# Shaping a minibinder for a BrnT family toxin

The target is a bacterial BrnT family toxin: MQLAWDPKKAAYNLRKHGVSFKEAATVFGDPFTVTFGDPDHSTEENRYLTIGRSENQSMLIVVHADRGEEVRIISARRATPRERRFYEEKEQT

The starting binder has 94 residues: DEELDREIKEAVDKIFEIAEEIVEVMKKLGFSDKEIKEYLAKGGNLGSKELLKRNYEIVMNSGESEKQVRRLLRRLRRLTRKLRKALRELRALQ

Folding the sequences together gives this model.
């Protein structure tokens, strides 16, 4: 997995949401993530929505685009209480 | 960037609302949490016919659930189409 992002979007995201893309990237190390996607086999880039815990234990929503082994982070923010319940409910197996 | 951020939030809210209904339906059909996570990650692609057949066969053996299974499967298809549309809208936002 190779992580990438636009520095300008990362700066905006940090100012607006208080979440660095470096922290957001650590979500992909969470084995309990829930990912939503609609992969289109006719394109090489697909967009996904992932909820998971960062290394700092923050529950984050990460919007990302995947192309091959590259994962490009587009936005990241802390999950709302409703979104956290969805993740926490799935964590109970 | 502010308008894009608001549009992303709206799309994300819609996706989670639809996903909650999909989870409810799939639990009633007997899918495990792992199966549901895989389903959502593939945009509701049922490429694994075995997964769907297995749960259908279990319900069919009870006889009385057949109408419920058909109703739940139709609802799952509708919800999945809505999920794919919401994910496509998110993709278009750039």
């Amino acid at each position: 997995m190779q992580l990438a992002w636009d520095p300008k979007k990362a700066a905006y995201n940090l100012r607006k949401h208080g979440v660095s893309f470096k922290e957001a990237a650590t979500v992909f190390g969470d084995p309990f993530t829930v990912t939503f996607g609609d992969p289109d086999h006719s394109t090489e880039e697909n967009r996904y929505l992932t909820i998971g815990r960062s290394e700092n234990q923050s529950m984050l929503i990460v919007v990302h685009a995947d192309r091959g082994e590259e994962v490009r982070i587009i936005s990241a923010r802390r999950a709302t209480p409703r979104e956290r319940r969805f993740y926490e409910e799935k964590e109970q197996t | 960037d502010e308008e894009l951020d608001r549009e992303i939030k709206e799309a994300v809210d819609k996706i989670f609302e639809i996903a909650e209904e999909i989870v409810e339906v799939m639990k009633k059909l007997g899918f495990s949490d792992k199966e549901i996570k895989e389903y959502l990650a593939k945009g509701g692609n049922l490429g694994s016919k075995e997964l769907l057949k297995r749960n259908y066969e279990i319900v069919m053996n009870s006889g009385e659930s057949e109408k419920q299974v058909r109703r739940l499967l139709r609802r799952l298809r509708r919800l999945t189409r809505k999920l794919r549309k919401a994910l496509r809208e998110l993709r278009a936002l750039q």

The site centres on target strands bearing the hydrophobic F36, L49, I51 and I61, beside a helix carrying R82, E83, F86 and K90. The binder lays its first helix across this surface, pairs its backbone with target T35 and G37, and reaches target D38 and R47 with its fourth helix. All structures and binding outcomes here are computed, with nothing measured.

## 1. D33→A

Binder D33, in the second helix, forms a salt bridge with target K90. How does D33→A change binding?

It leaves predicted binding as is. Alanine only grazes K90, suggesting that the bridge is dispensable. The starting sequence remains our working design, which changes only when a round improves on it.

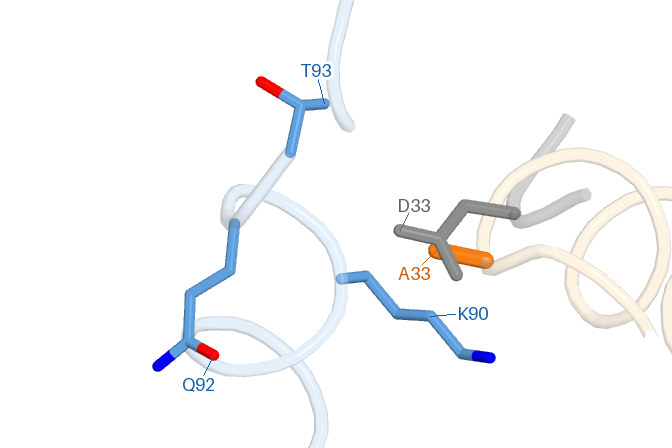
D33→A, with the old side chain gray, the new one orange, and target K90, Q92 and T93 blue. Each close-up shows one of several predicted models, with close polar atoms joined by dashes; the description keeps to bonds found in a majority of the models.

## 2. D33→E

Is binding worse or better with D33→E, which lengthens the acid facing target K90?

Neither, by prediction. Glutamate loses the bridge and merely brushes target E89, so we keep D33.

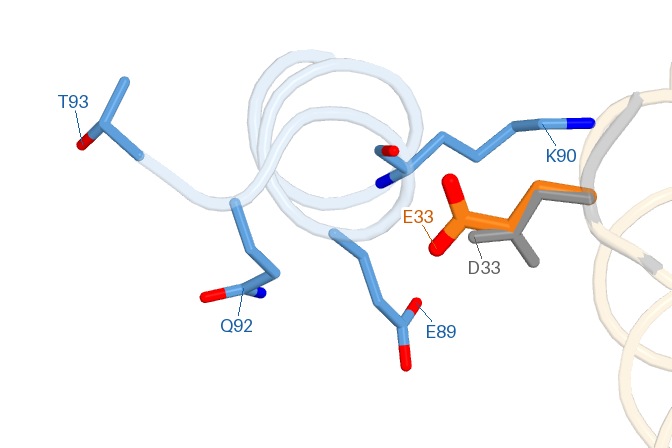
D33→E beside target E89, K90, Q92 and T93.

## 3. F16→H

Binder F16, in the first helix, nestles among target F36, L49, I51, I61, E83 and F86. Is F16→H worth making?

Probably not; binding is predicted to fall. Histidine hydrogen-bonds to E83 and still meets F36 and L49, but loses I51, I61 and F86. A polar ring seems a poor match for this largely oily pocket.

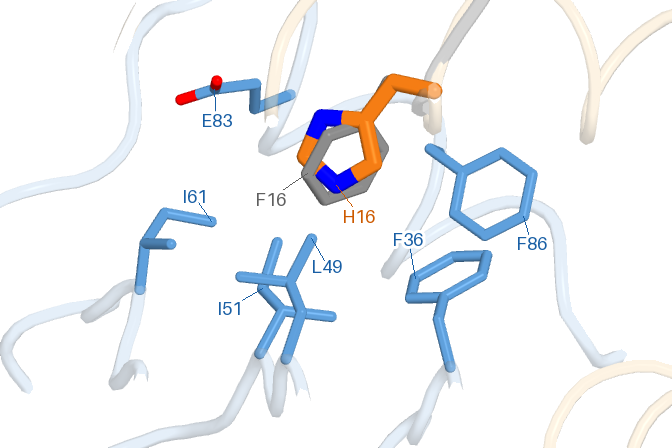
F16→H among target F36, L49, I51, I61, E83 and F86.

## 4. I15→V

Next door, binder I15 rests against target F36 and L49. What does I15→V do to binding?

No change is predicted. Valine reaches both partners, so the extra carbon appears unimportant. I15 stays.

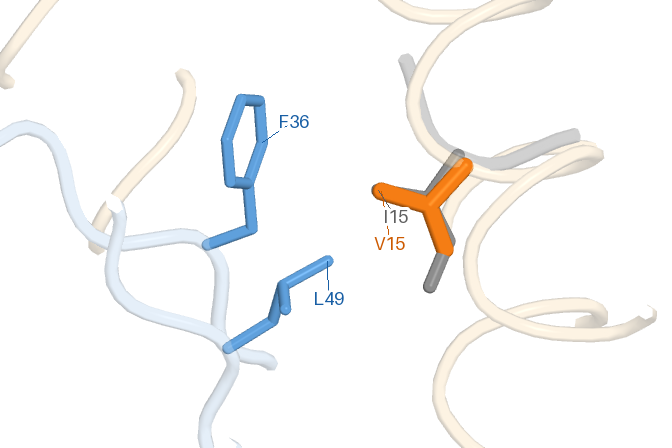
I15→V beside target F36 and L49.

## 5. I18→T

Binder I18, in the first helix, has no lasting contact with the target. Is binding worse or better with I18→T?

Better, by prediction, and T18 enters the working design. Threonine makes no lasting contact either. Elsewhere, binder R91 trades its packing against target R47 for a salt bridge with target D40, and the backbone of binder L93 hydrogen-bonds to R47. The helices may settle differently, but the contacts offer no direct explanation.

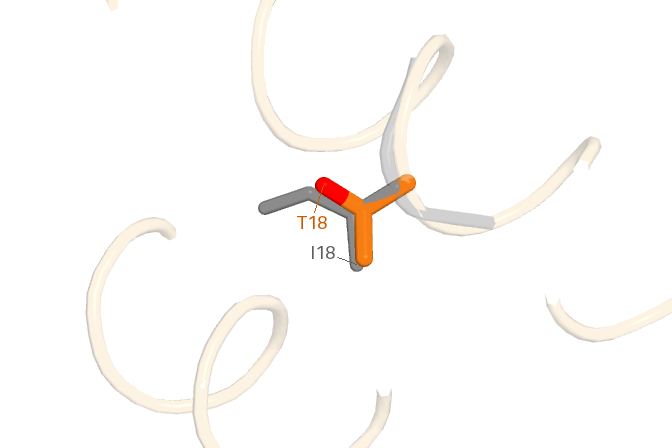
I18→T, with no target residue near enough to show.

## 6. E2→P/A41→S

Binder E2 skims target Y12 and K16. Binder A41, in the second helix, lies against target T35, their backbones hydrogen-bonded. Is E2→P/A41→S worthwhile?

Not for binding; no change is expected, and neither is kept. Proline grazes Y12, while serine preserves the backbone bond, plausibly because it is small.

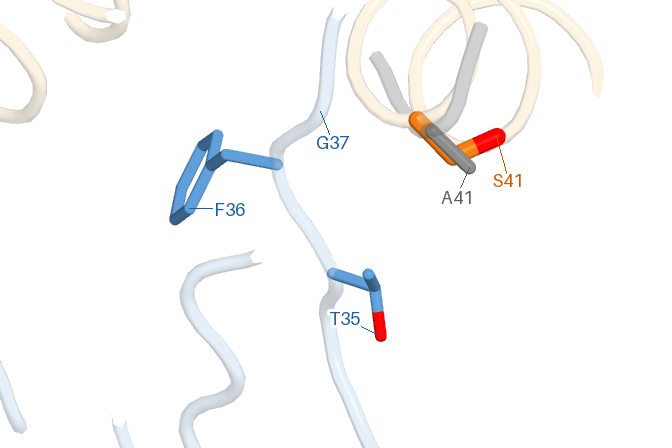
A41→S beside target T35, F36 and G37.

## 7. L93→K

Near the end of the fourth helix, binder L93 bonds through its backbone to target R47. How does L93→K affect binding?

Predicted binding holds steady. Lysine hardly reaches R47, and binder R91 loses its bridge to target D40. Binder L90 and R91 now lean on R47, perhaps compensating. L93 stays.

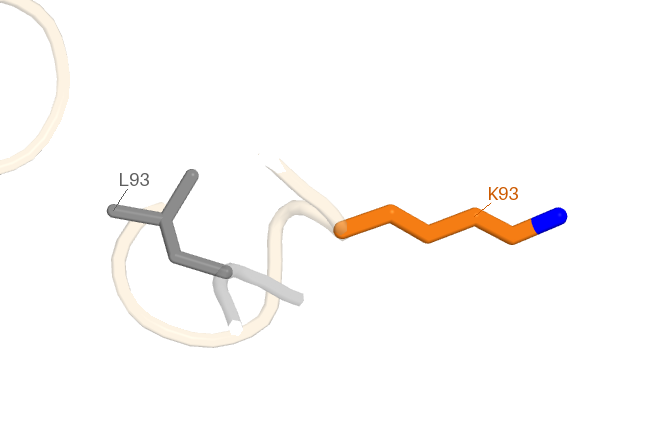
L93→K, with the old binder overlaid on the new pose and no target residue near enough to show.

## 8. F16→K

Return to binder F16, in the pocket around target F36, I51 and F86. Is binding worse or better with F16→K?

Far worse, by prediction. The binder has no reliable placement, so we cannot read new contacts. Burying a charge among hydrophobic residues is the likely cost, even with target E83 nearby.

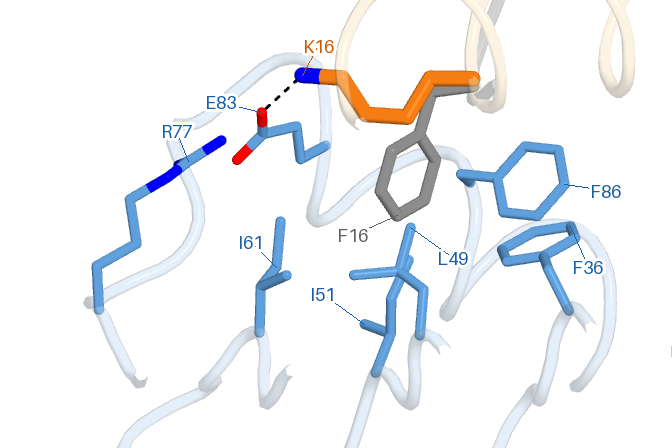
F16→K with target F36, L49, I51, I61, R77, E83 and F86.

## 9. L93→Y

Consider binder L93 again, with its backbone bond to target R47. Is L93→Y worth it?

Not for binding, which is expected to stay level. Tyrosine brushes target K9, and binder R91 loses its bonds to target D40 and R47. These peripheral links apparently matter little, and L93 remains.

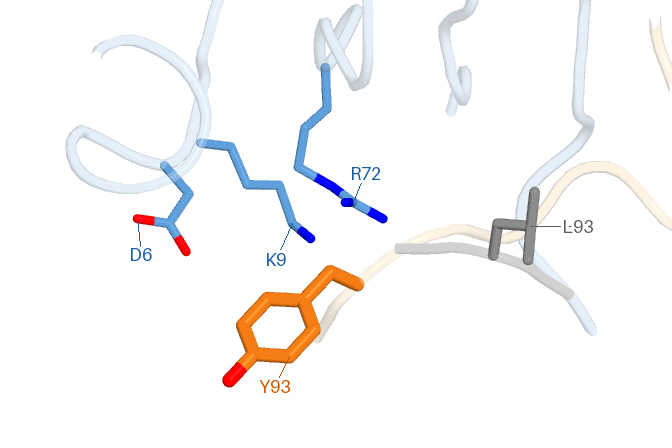
L93→Y near target D6, K9 and R72, with the old binder overlaid on the new pose.

## 10. A41→H

Binder A41 sits snugly against target T35, backbone bonded to backbone. How does A41→H change binding?

It erodes predicted binding. Histidine loses that bond and scarcely meets T35, while binder F16 loses target I51 and binder R91 loses its bridge to target D40. The bulkier side chain probably holds the backbones apart.

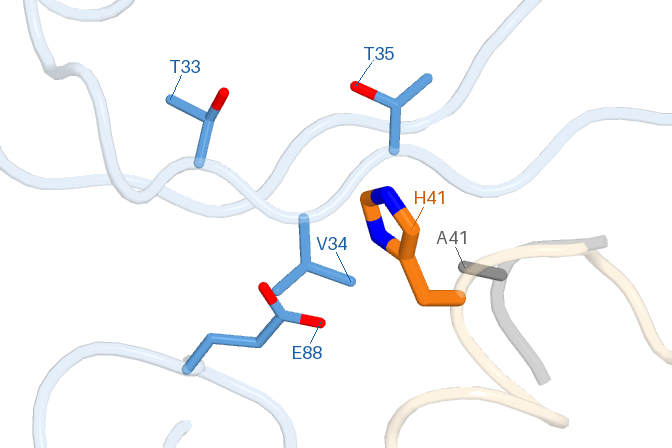
A41→H near target T33, V34, T35 and E88, with the old binder overlaid on the new pose.

## 11. A41→M/R84→F

While binder A41 meets target T35, R84 in the fourth helix lies against target D38. Is binding worse or better with A41→M/R84→F?

Worse, the prediction says. Methionine only grazes target V34 and T35, and phenylalanine hardly meets D38. The backbone bonds from binder position 41 to T35 and binder L40 to target G37 disappear. Crowding at 41 would fit the histidine result, but we cannot apportion blame between these mutations.

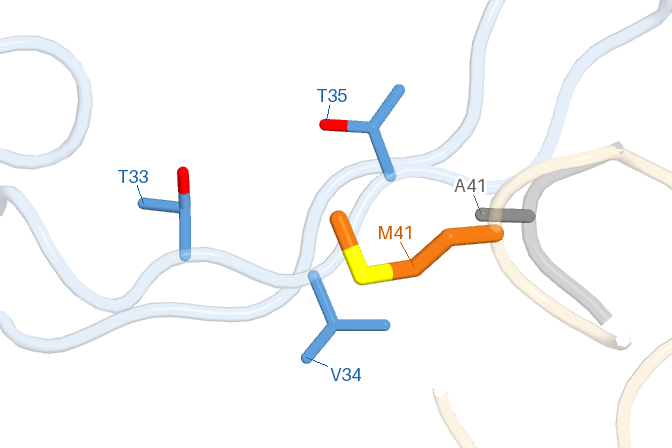
A41→M near target T33, V34 and T35, with the old binder overlaid on the new pose.

## 12. N45→Y

Binder N45, in a loop, just reaches target P39. Would N45→Y pay off?

No gain or loss is expected. Tyrosine finds no stable partner, so its ring seems to add nothing. Binder R91 again gives up its bonds to target D40 and R47 without evident cost. We keep N45.

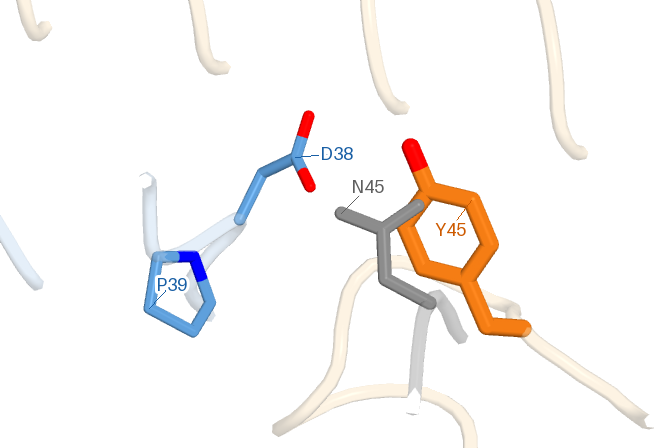
N45→Y beside target D38 and P39.

## 13. F16→V

The ring of binder F16 spans target F36, L49, I51, I61, E83 and F86. What does F16→V do to binding?

It boosts predicted binding, and V16 joins T18 in the working design. Valine retains only E83, while binder I8 gains contact with target S75. These contacts do not readily explain the gain. Unlike histidine or lysine, though, valine is nonpolar, so the pocket may tolerate lost bulk better than added polarity.

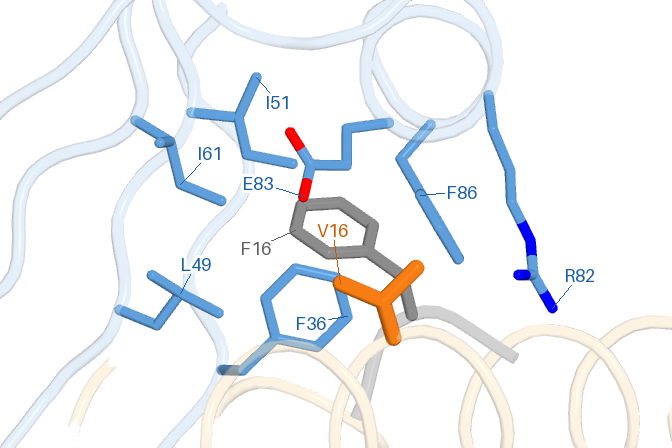
F16→V among target F36, L49, I51, I61, R82, E83 and F86.

## 14. V12→I

One helical turn away, binder V12 touches target L49. Is binding worse or better with V12→I?

Worse, as modelled, so the mutation is set aside. Isoleucine still meets L49, but the backbone bond from binder G43 to target G37 gives way to one from binder A41. Binder I8 loses target S75, binder L87 loses G37, and binder R84 and L87 pick up target P39. The added bulk may nudge the binder into a less favorable seat.

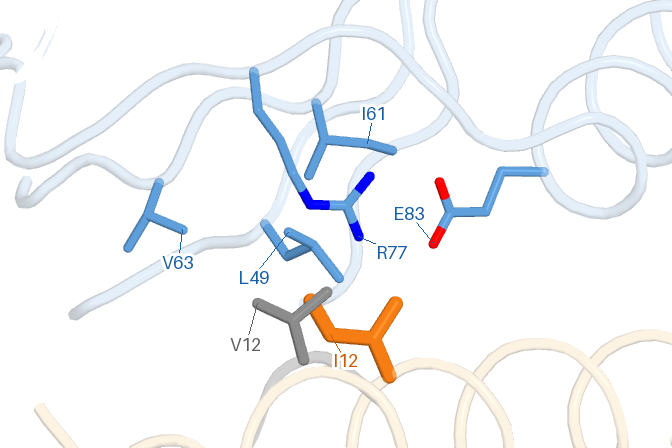
V12→I among target L49, I61, V63, R77 and E83.

## 15. E24→K

Binder E24, in the first helix, has no persistent target partner. Is reversing its charge with E24→K worth it?

Not for binding; the prediction is unchanged. Lysine also makes no steady contact, probably lying too far away for its charge to matter. E24 stays.

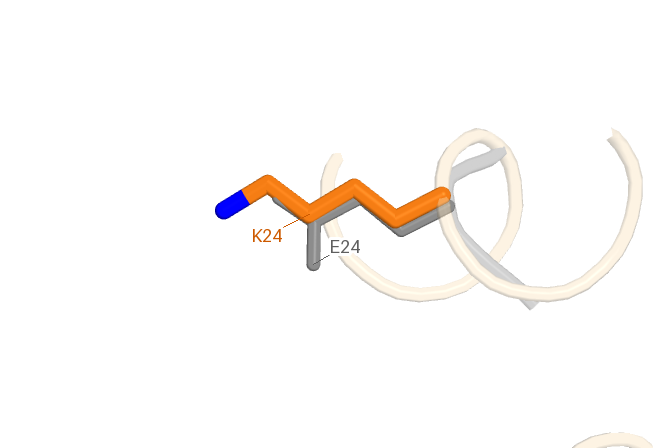
E24→K, with no target residue near enough to show.

## 16. L40→N

Binder L40, in the second helix, presses against target F36 and shares a backbone hydrogen bond with target G37. How does L40→N change binding?

It sharply erodes predicted binding. Asparagine still touches F36, but the backbone bond is gone. Leucine's hydrophobic bulk likely both covers the aromatic ring and holds the backbone in place.

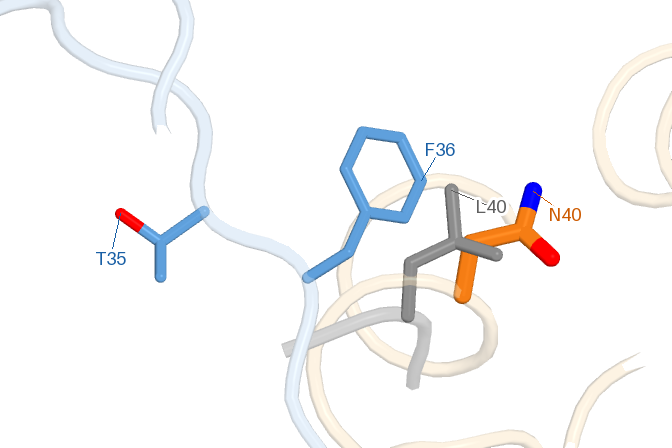
L40→N beside target T35 and F36.

## 17. V12→I/V16→F

In the working design, V12 touches target L49 and V16 touches target E83. Is binding worse or better with V12→I/V16→F?

Better, by prediction, and both are kept. Isoleucine holds L49, and phenylalanine contacts target F36, I51, I61, E83 and F86. Binder D5 swaps a hydrogen bond with target H17 for a salt bridge with target K16.

Notice that I12 alone lowers predicted binding, and that restoring F16 alone would undo the gain of round 13. The benefit appears to belong to the pair, perhaps because these neighbours fill the hydrophobic patch together.

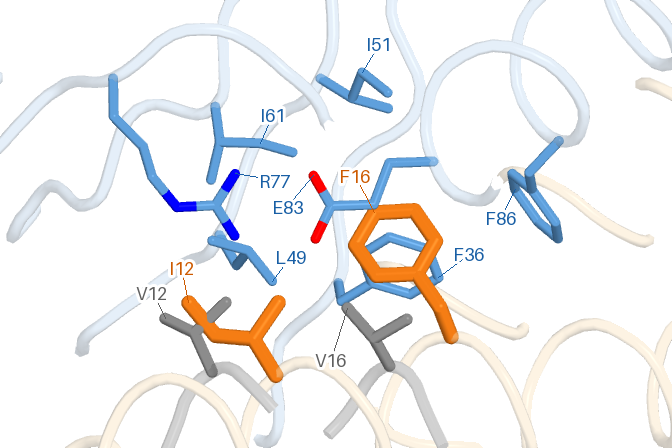
V12→I/V16→F among target F36, L49, I51, I61, R77, E83 and F86.

## What does this target want?

The best design comes from round 17, carries V12→I/I18→T relative to the start, and is predicted to bind far better than the starting binder: DEELDREIKEAIDKIFETAEEIVEVMKKLGFSDKEIKEYLAKGGNLGSKELLKRNYEIVMNSGESEKQVRRLLRRLRRLTRKLRKALRELRALQ

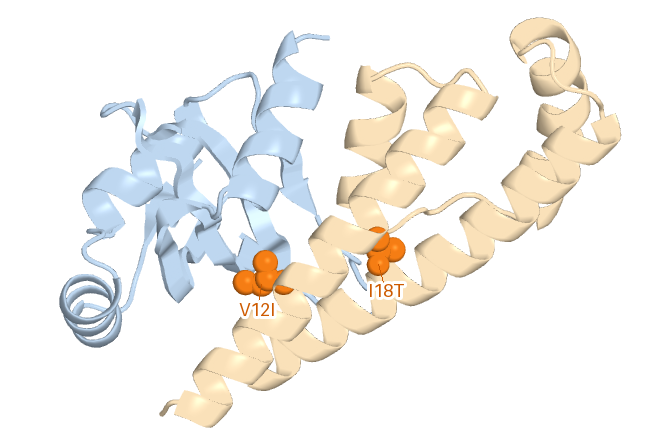
The final complex, with the target pale blue, the binder pale orange, and the side chains changed by V12→I/I18→T as orange spheres.

The predictions favor a hydrophobic binder face, with I12, I15, F16, A19, V23, L40, L87 and L90 covering the patch around target F36, L49 and F86. Positions 12 and 16 are best chosen together, with isoleucine and phenylalanine the leading pair tried. Backbone pairing with target T35 and G37 is also favored, supported by leucine at 40 and a small residue at 41. Threonine at 18 helps from outside the interface.

Around the rim, binder D5, E20 and D33 pair with target K16, R82 and K90, and binder R84 and R88 with target D38, though the D33 bridge appears optional. The changes tried at binder positions 24, 45 and 93 make little predicted difference. What the predictions discourage is polarity or charge at 16, a polar replacement at 40, and bulk at 41.